Fitting a nanobody to a RelE-family toxin

A phenylalanine on a strand near the start of the chain is the landmark of this binding site, and helices rich in lysine and arginine lie nearby. The target is a type II toxin-antitoxin mRNA interferase of the RelE/StbE family from Methanobacterium, and the binder is a nanobody. All the structures and outcomes here come from a structural model, so they are plausible predictions that no experiment has checked.

The target sequence: MTFFLDVSDEAKHRLRKLKKKDPELTKRILKKFDLIIKNPYHYEVLKGDLHDARKAPVGDKYRIIFDIHEDEKSVIILLFGHRKDIYTKNELFKAFQKSKKRR

The starting nanobody: QVQLQESGGGLVQPGGSLRLSCAASGDISRYKATGWYRQSPGKQRELVATIYESFLEIHVYSVKGRFTISRENAKNAWYLQMNSLKPEDTGVYYCHARKTPKDTSWGQGTQVTVSS

The two are predicted to dock like this:
């Protein structure tokens, strides 16, 4: 079964800004959301402070970070950004903490 | 929870079109997701299309370019325009609404049959 898609407040804010600045990247990100919800366990599990969250690539340079809520059959998009800096953003950790409390 | 009712299903020839409607019993303006799922015989229910907060549209890639989802908050309704229908689109179509992660509603389903 395809998982339900949910998007963190932090990721929504970035999407609204990105849609204005780079519509083509926005389309690629939204297209990847489709792939993630169809097979979320395909994607690499993160370790450390983000353990159990997962990452999916968008091209070479960008990553989507998401959490899976098995009981709700939901994928929670936590944040997206450039692979060189996404893992250190306070927005990501804030979104992840909210997602974990919801579990 | 709002109550949801689908309409617009039926029998149509390959290449034809149908427009599905979902009517909600209450205000949908605060719903995070409104969408459509379908279930073919012998298969699991799958996502067809979803609108997230009116600024996102999610399409299953197998029907990309043939189906269009739209939402009218003022009418508490959303729609699925299905064009160029194929026999593999046959199934029961369910509207779906999600207010919070644990507050979801499903319609009863409407049959769509694509056959000669």
């Amino acid at each position: 079964m395809t998982f339900f898609l949910d998007v963190s407040d932090e990721a929504k804010h970035r999407l609204r800004k990105l849609k204005k600045k780079d519509p083509e990247l926005t389309k690629r990100i939204l297209k990847k959301f489709d792939l993630i919800i169809k097979n979320p366990y395909h994607y690499e599990v993160l370790k450390g402070d983000l353990h159990d969250a997962r990452k999916a690539p968008v091209g070479d340079k960008y990553r989507i970070i998401f959490d899976i809520h098995e009981d709700e059959k939901s994928v929670i998009i936590l944040l997206f950004g450039h692979r060189k800096d996404i893992y250190t953003k306070n927005e990501l950790f804030k979104a992840f903490q909210k997602s974990k409390k919801r579990r | 929870q709002v109550q949801l009712q689908e309409s617009g299903g039926g029998l149509v020839q390959p290449g034809g079109s149908l427009r599905l409607s979902c009517a909600a019993s209450g205000d949908i303006s605060r719903y995070k997701a409104t969408g459509w799922y379908r279930q073919s015989p012998g298969k699991q229910r799958e996502l067809v299309a979803t609108i997230y907060e009116s600024f996102l549209e999610i399409h299953v890639y197998s029907v990309k370019g043939r189906f269009t989802i739209s939402r009218e908050n003022a009418k508490n309704a959303w729609y699925l325009q299905m064009n160029s229908l194929k026999p593999e689109d046959t199934g029961v179509y369910y509207c779906h609404a999600r207010k919070t992660p644990k507050d979801t509603s499903w319609g009863q389903g409407t049959q769509v049959t694509v056959s000669s």

Numbering runs sequentially along each chain, without an antibody numbering scheme. That phenylalanine is the target's Phe4, and the binder's Tyr37, His96, Arg98 and Trp106 gather around it. The binder's CDR2 loop reaches from the same strand to the helices, while CDR3 extends toward the target's Glu72 and Arg102. Each variant mutates the best design so far and is compared with it.

With Tyr52→Val in CDR2 and Pro101→Ala in CDR3, predicted affinity falls. The tyrosine lies against the target's Leu5 and Asp6, and the proline against its Arg102. Both replacements are smaller and may leave gaps, but the model finds no reliable binding arrangement, and the two effects cannot be separated.

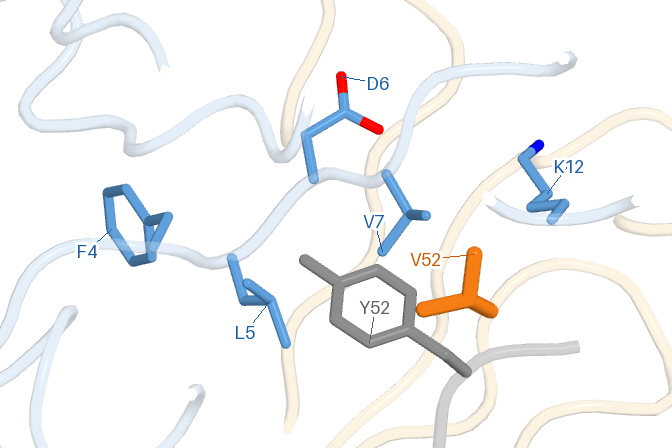
Tyr52→Val beside the target's Phe4, Leu5, Asp6, Val7 and Lys12, with the old side chain gray, the new one orange and target residues blue. Here and below, any dashes link polar atoms that lie close in one sampled model; only those that persist from model to model count as bonds in the text.

Tyr52→Lys on its own makes predicted binding weaker, and again no convincing complex forms. A lysine could in principle pair with the target's Asp6, but its thin, flexible chain is probably a poor substitute for a flat ring resting on the strand.

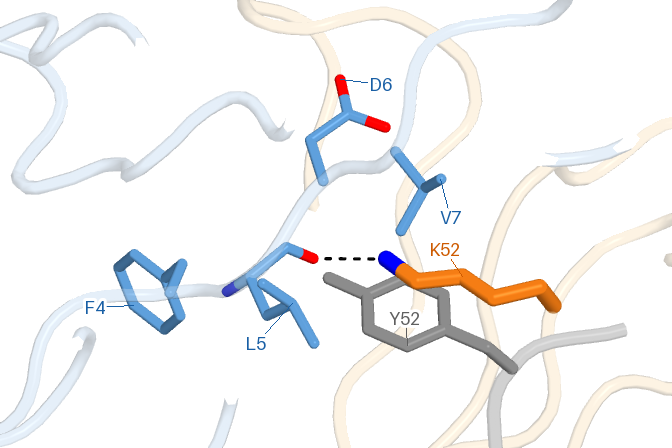
Tyr52→Lys near the target's Phe4, Leu5, Asp6 and Val7.

Pairing Arg98→Gln with Pro101→Asp in CDR3 lowers predicted affinity. The arginine touches the target's Phe4 and hydrogen-bonds to its Ser74. Glutamine has less reach, and an aspartate at 101, though it might attract the target's Arg102, could be repelled by its Glu72. With no dependable pose, these remain guesses.

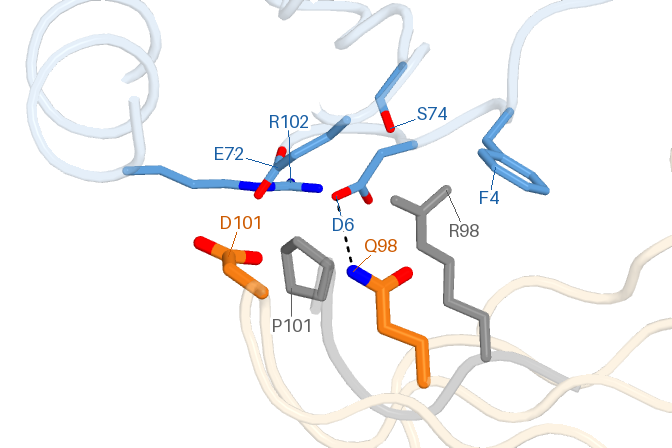
Arg98→Gln and Pro101→Asp with the target's Phe4, Asp6, Glu72, Ser74 and Arg102.

Tyr52→Phe leaves predicted binding about the same. The binder shifts, moving the ring from the target's Leu5 and Asp6 to its Asp6, Val7 and Lys12, while framework residue Leu47 picks up the target's Leu5 and Ile37. The ring seems to matter more than the hydroxyl at this stage. With nothing gained overall, the starting design stays.

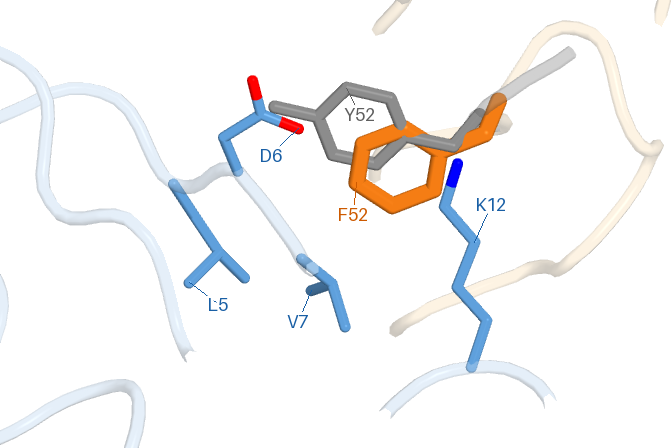
Tyr52→Phe by the target's Leu5, Asp6, Val7 and Lys12, with the old binder laid onto the new pose.

Predicted affinity rises with Glu53→Asp in CDR2 and Thr104→His in CDR3. The shorter acid keeps the salt bridge to the target's Lys12. Threonine had no consistent partner, whereas histidine joins the rings around the target's Phe4. Elsewhere, the binder's Leu56 trades the target's Leu30 for Arg16, and the binder's Val60 and Tyr61 reach the target's Asp34. The added ring is an appealing explanation, though neither mutation is tested alone. Both are carried forward.

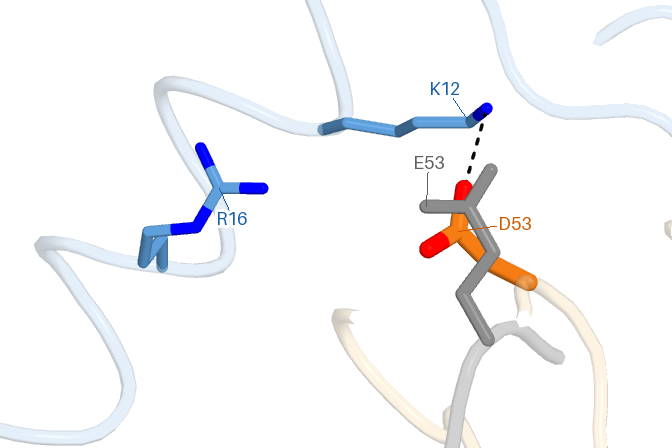
Glu53→Asp next to the target's Lys12 and Arg16.

After Leu56→His in CDR2, predicted affinity is essentially unchanged. Leucine rests on the target's Lys12 and Arg16, whose long carbon stems can serve as greasy surface, while histidine only grazes its Lys19. The binder's Ile58 moves from the target's Leu30 to Leu15, which may offset the loss. Leucine is retained.

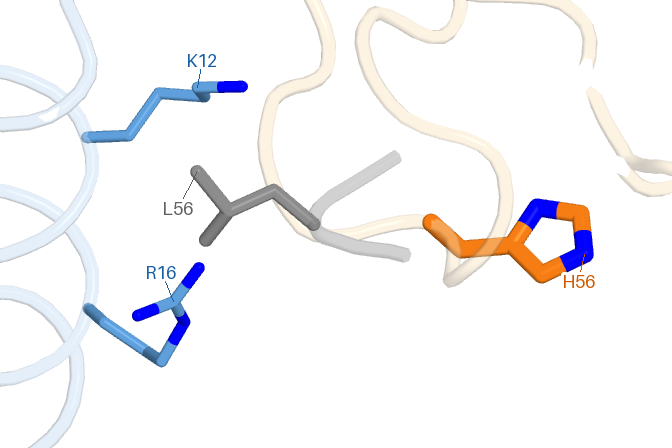
Leu56→His alongside the target's Lys12 and Arg16.

Pro101→Ile makes predicted binding stronger. Where proline touched the target's Arg102, isoleucine settles against its Glu72. A larger nonpolar side chain probably covers this edge of the site better, and replacing proline may also let the loop adjust. This single mutation joins the best design so far.

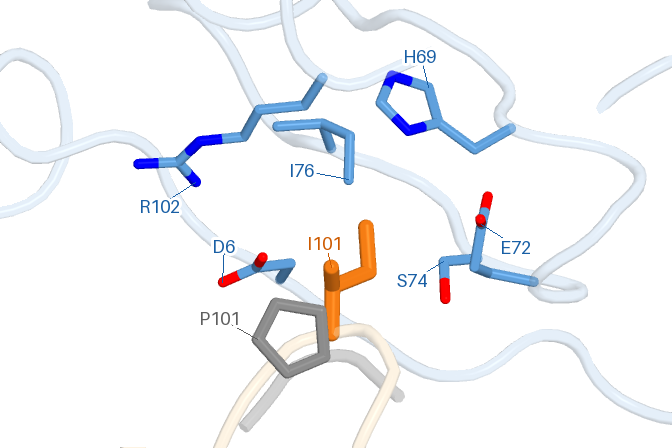
Pro101→Ile among the target's Asp6, His69, Glu72, Ser74, Ile76 and Arg102.

With Arg98→Leu and Lys102→Thr in CDR3, predicted affinity falls sharply. The arginine now hydrogen-bonds to the target's Ser74 and Leu5 backbone, and the lysine lies against its Glu72. The replacements only brush the target's Leu5 and Glu72, respectively, and the binder's Tyr52 loses its contact with the target's Leu5. Shorter, branched side chains may fit this loop poorly.

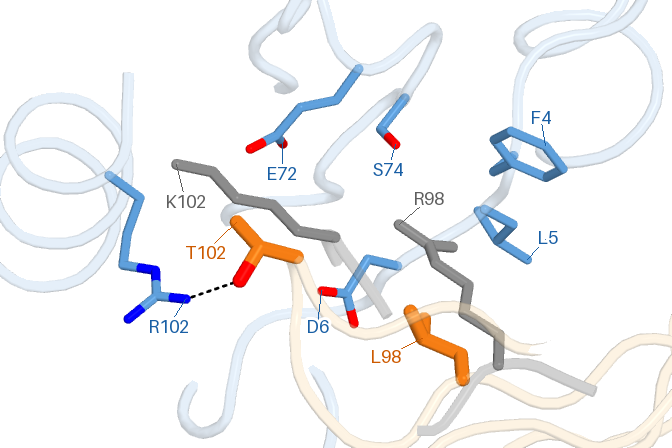
Arg98→Leu and Lys102→Thr facing the target's Phe4, Leu5, Asp6, Glu72, Ser74 and Arg102.

Tyr52→Asn together with Ile101→Val gives much weaker predicted binding, with no credible pose. In the best design so far, the tyrosine spans the target's Leu5, Asp6, Val7 and Lys12, hydrogen-bonding to Asp6 and the Val7 backbone. Asparagine can make hydrogen bonds but cannot cover that area, and valine trims the side chain that meets the target's Glu72. Either could contribute.

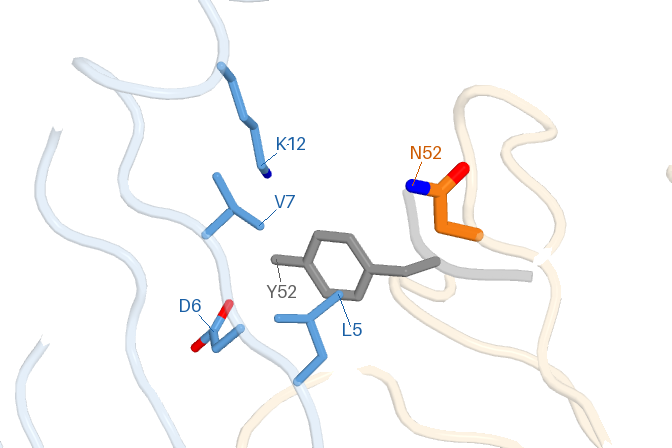
Tyr52→Asn by the target's Leu5, Asp6, Val7 and Lys12, with the variant laid onto the earlier design's pose.

Combining Ile58→Val in CDR2 with His104→Trp causes a large fall in predicted affinity. The isoleucine touches the target's Leu30 and the histidine its Phe4. Valine may fall short of the helix, or tryptophan may overfill the space by the phenylalanine, but the model cannot place this variant well enough to tell.

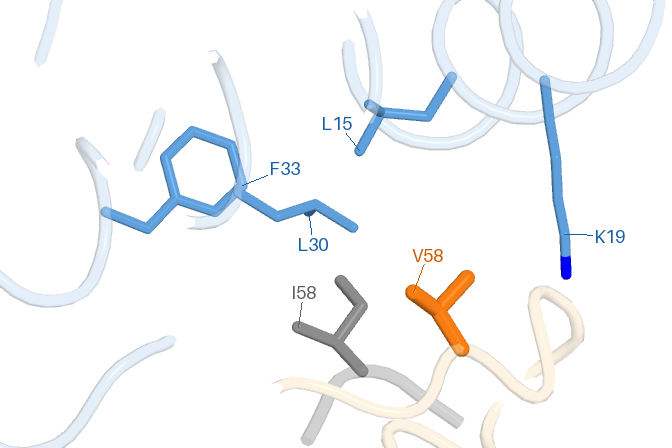
Ile58→Val near the target's Leu15, Lys19, Leu30 and Phe33.

Arg98→Phe makes predicted binding far weaker, and the complex no longer takes a clear shape. The new ring cannot make arginine's hydrogen bonds to the target's Ser74 and Leu5 backbone. It is also broad and rigid, and may not fit where a flexible chain threads through.

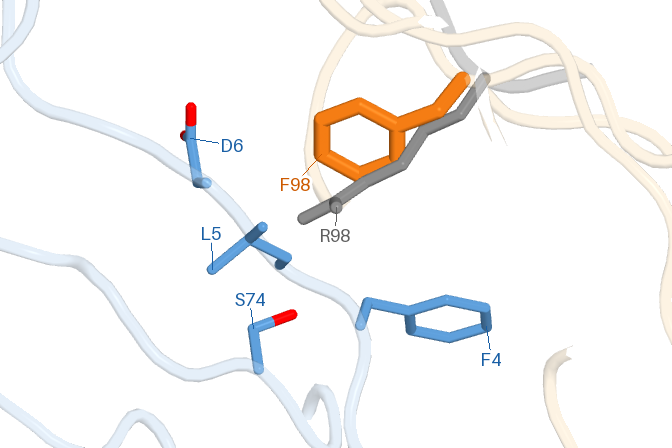
Arg98→Phe beside the target's Phe4, Leu5, Asp6 and Ser74.

Predicted affinity drops steeply for Tyr52→Asn with Phe55→Leu, both in CDR2. The loop gives up the ring on the target's strand and the ring against its Arg16, and no trustworthy pose remains. Asparagine at 52 has now fared badly with different partners, which casts suspicion on it without clearing the leucine.

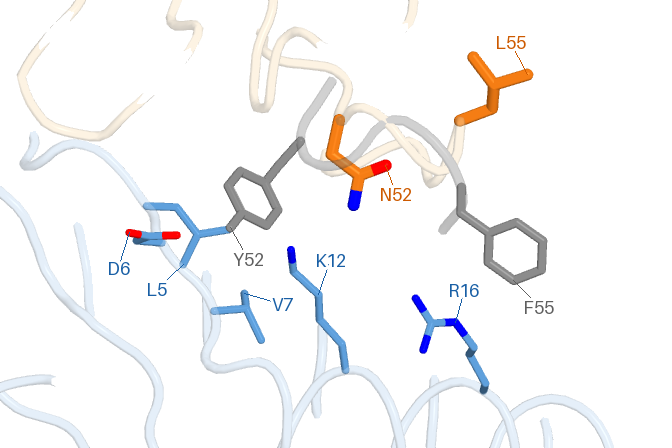
Tyr52→Asn and Phe55→Leu with the target's Leu5, Asp6, Val7, Lys12 and Arg16, the variant laid onto the earlier design's pose.

Lys32→Leu in CDR1, with His104→Gln, leaves predicted binding much weaker. Although the lysine sits near the like charge of the target's Lys12, it forms a salt bridge with the target's Asp6, which leucine cannot do. Glutamine removes a ring from beside the target's Phe4. The binder's placement becomes uncertain, and either loss could be responsible.

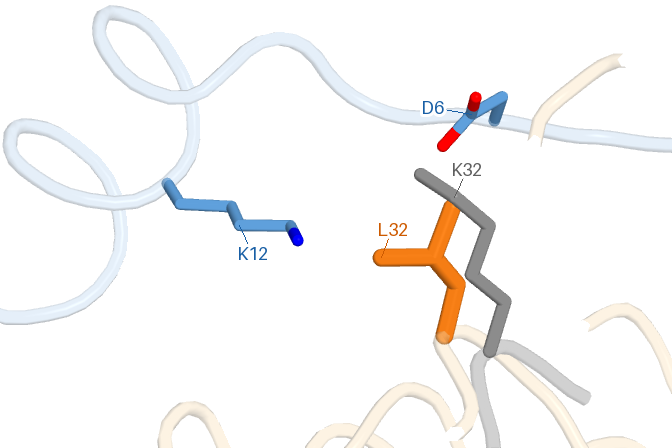
Lys32→Leu near the target's Asp6 and Lys12.

With Phe55→Trp and His96→Ala in CDR3, predicted affinity falls a long way. The first mutation enlarges the ring against the target's Arg16, and the second strips one from the cluster around its Phe4. A hole in that cluster is a plausible cause, but no reliable complex emerges to confirm it.

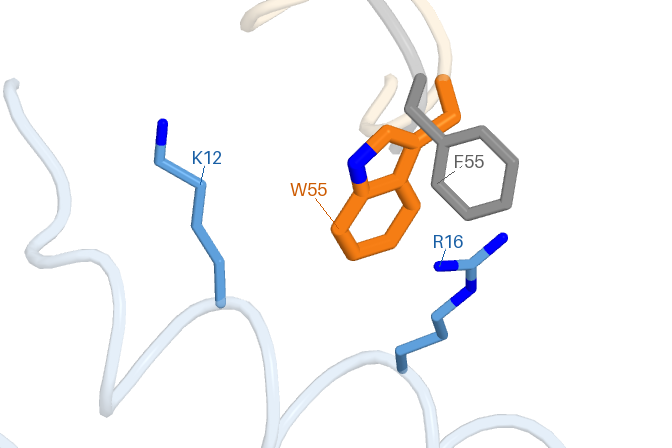
Phe55→Trp next to the target's Lys12 and Arg16.

Arg98→Met with Lys102→Ser raises predicted affinity. The arginine's hydrogen bonds disappear, methionine only skims the target's Phe4 and Leu5, and serine hardly reaches its Glu72. The visible gain is at the binder's Ile101, which now also meets the target's Asp6 and Ile76. Perhaps a flexible methionine and a small serine let the loop settle closer, where leucine and threonine did not. Those hydrogen bonds, then, appear dispensable. Both mutations are carried forward.

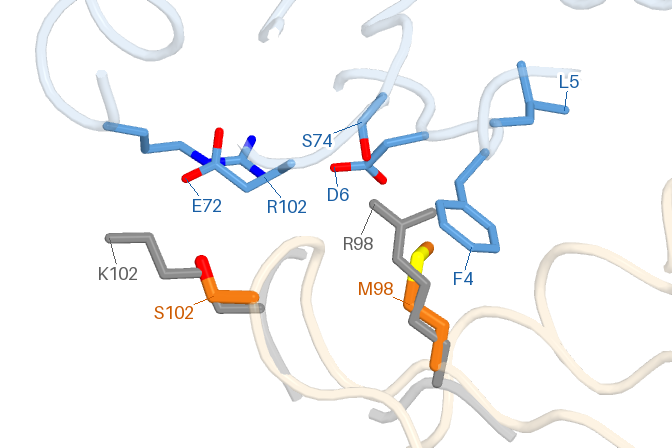
Arg98→Met and Lys102→Ser facing the target's Phe4, Leu5, Asp6, Glu72, Ser74 and Arg102.

Predicted binding is far weaker with Leu56→Arg and Met98→Trp, and the model settles on no firm arrangement. The leucine now nestles among the target's Lys12, Leu15 and Arg16, with a backbone hydrogen bond to its Lys19, so arginine would bring positive charge to an already positive helix. Tryptophan puts a bulky ring where phenylalanine also did poorly.

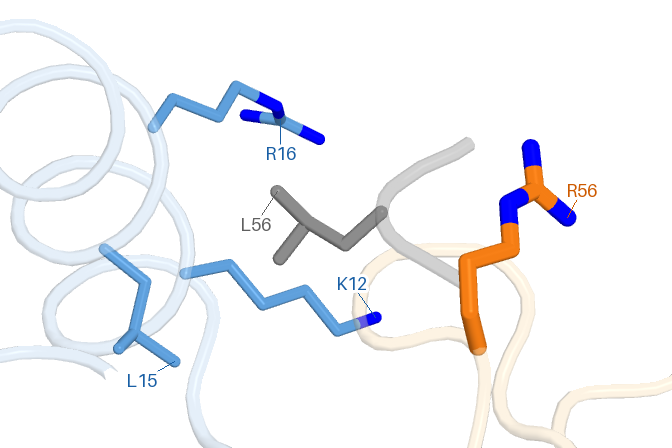
Leu56→Arg by the target's Lys12, Leu15 and Arg16, with the variant laid onto the earlier design's pose.

Lys32→Arg with Ser54→Asn in CDR2 brings a steep fall in predicted affinity. Position 54 has no lasting target contact before or after. Arginine keeps the salt bridge to the target's Asp6 and bonds to its Val7 backbone, but the binder's Tyr52 loses its hydrogen bonds to those same residues. The arginine may be competing with the tyrosine, and it lies close to the target's positive Lys12 as well as Arg102.

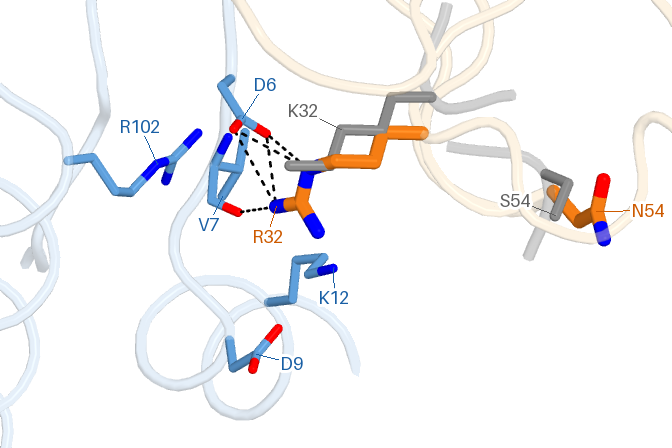
Lys32→Arg and Ser54→Asn with the target's Asp6, Val7, Asp9, Lys12 and Arg102.

Tyr52→Leu lowers predicted affinity. Leucine still touches the target's Leu5 and Val7, but gives up its Asp6 and Lys12 and makes no hydrogen bonds. The binder's Leu56 also loosens its hold on the helix. Greasiness alone seems unable to replace the aromatic ring.

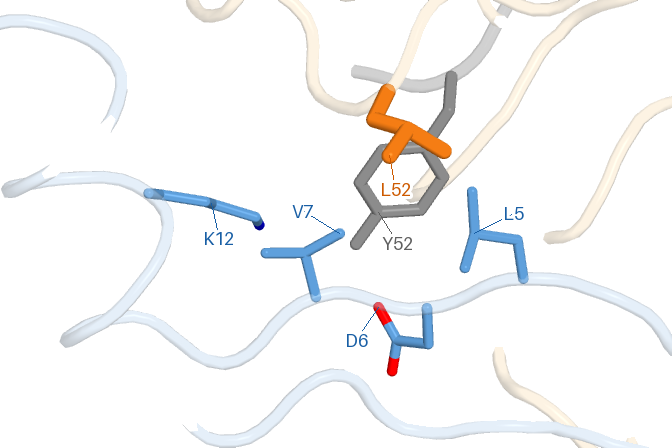
Tyr52→Leu against the target's Leu5, Asp6, Val7 and Lys12.

Lys32→Arg with Leu56→Ile makes predicted binding much weaker. Arginine again bonds to the target's Asp6 and Val7 while approaching its Lys12 and Arg102. Isoleucine, which branches closer to the backbone than leucine, loses the target's Leu15, Arg16 and Lys19 and only grazes Lys12. Both variants with arginine at 32 do badly, though it is never tested alone.

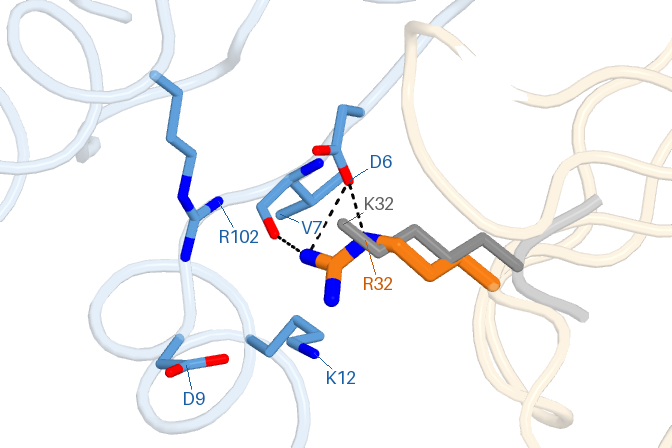
Lys32→Arg among the target's Asp6, Val7, Asp9, Lys12 and Arg102.

The best design overall carries Glu53→Asp, Arg98→Met, Pro101→Ile, Lys102→Ser and Thr104→His. Its predicted binding is much stronger than that of the starting nanobody, and the model is confident in its interface.

The final sequence: QVQLQESGGGLVQPGGSLRLSCAASGDISRYKATGWYRQSPGKQRELVATIYDSFLEIHVYSVKGRFTISRENAKNAWYLQMNSLKPEDTGVYYCHAMKTISDHSWGQGTQVTVSS

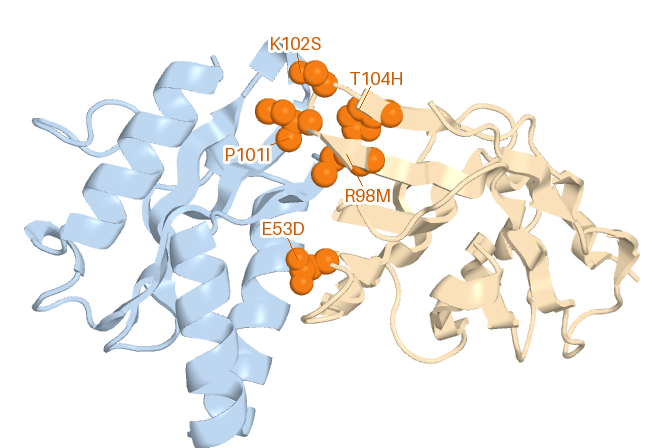
The whole final complex, with the target pale blue, the binder pale orange and the side chains that differ from the start as orange spheres.

The predictions favor a binder that surrounds the target's Phe4 with rings, here Tyr37, His96, His104 and Trp106, and lays an aromatic side chain at 52 along the target's Leu5 to Val7. They favor isoleucine at 101, the one gain traced to a single mutation, which ends up against the target's Asp6, His69, Glu72, Ser74 and Ile76. Behind it, a flexible methionine at 98 and a small serine at 102 do well as a pair.

For charge, the favored design pairs its Lys32 with the target's Asp6 and its Asp53 with the target's Lys12. On the helices, it keeps Phe55 and Leu56 against the target's basic side chains and Ile58 against the target's Leu30. The predictions argue most directly against nonaromatic residues at 52 and a bulky ring at 98. On evidence from paired mutations only, they also discourage arginine at 32 or 56 and removing the histidines around the target's Phe4.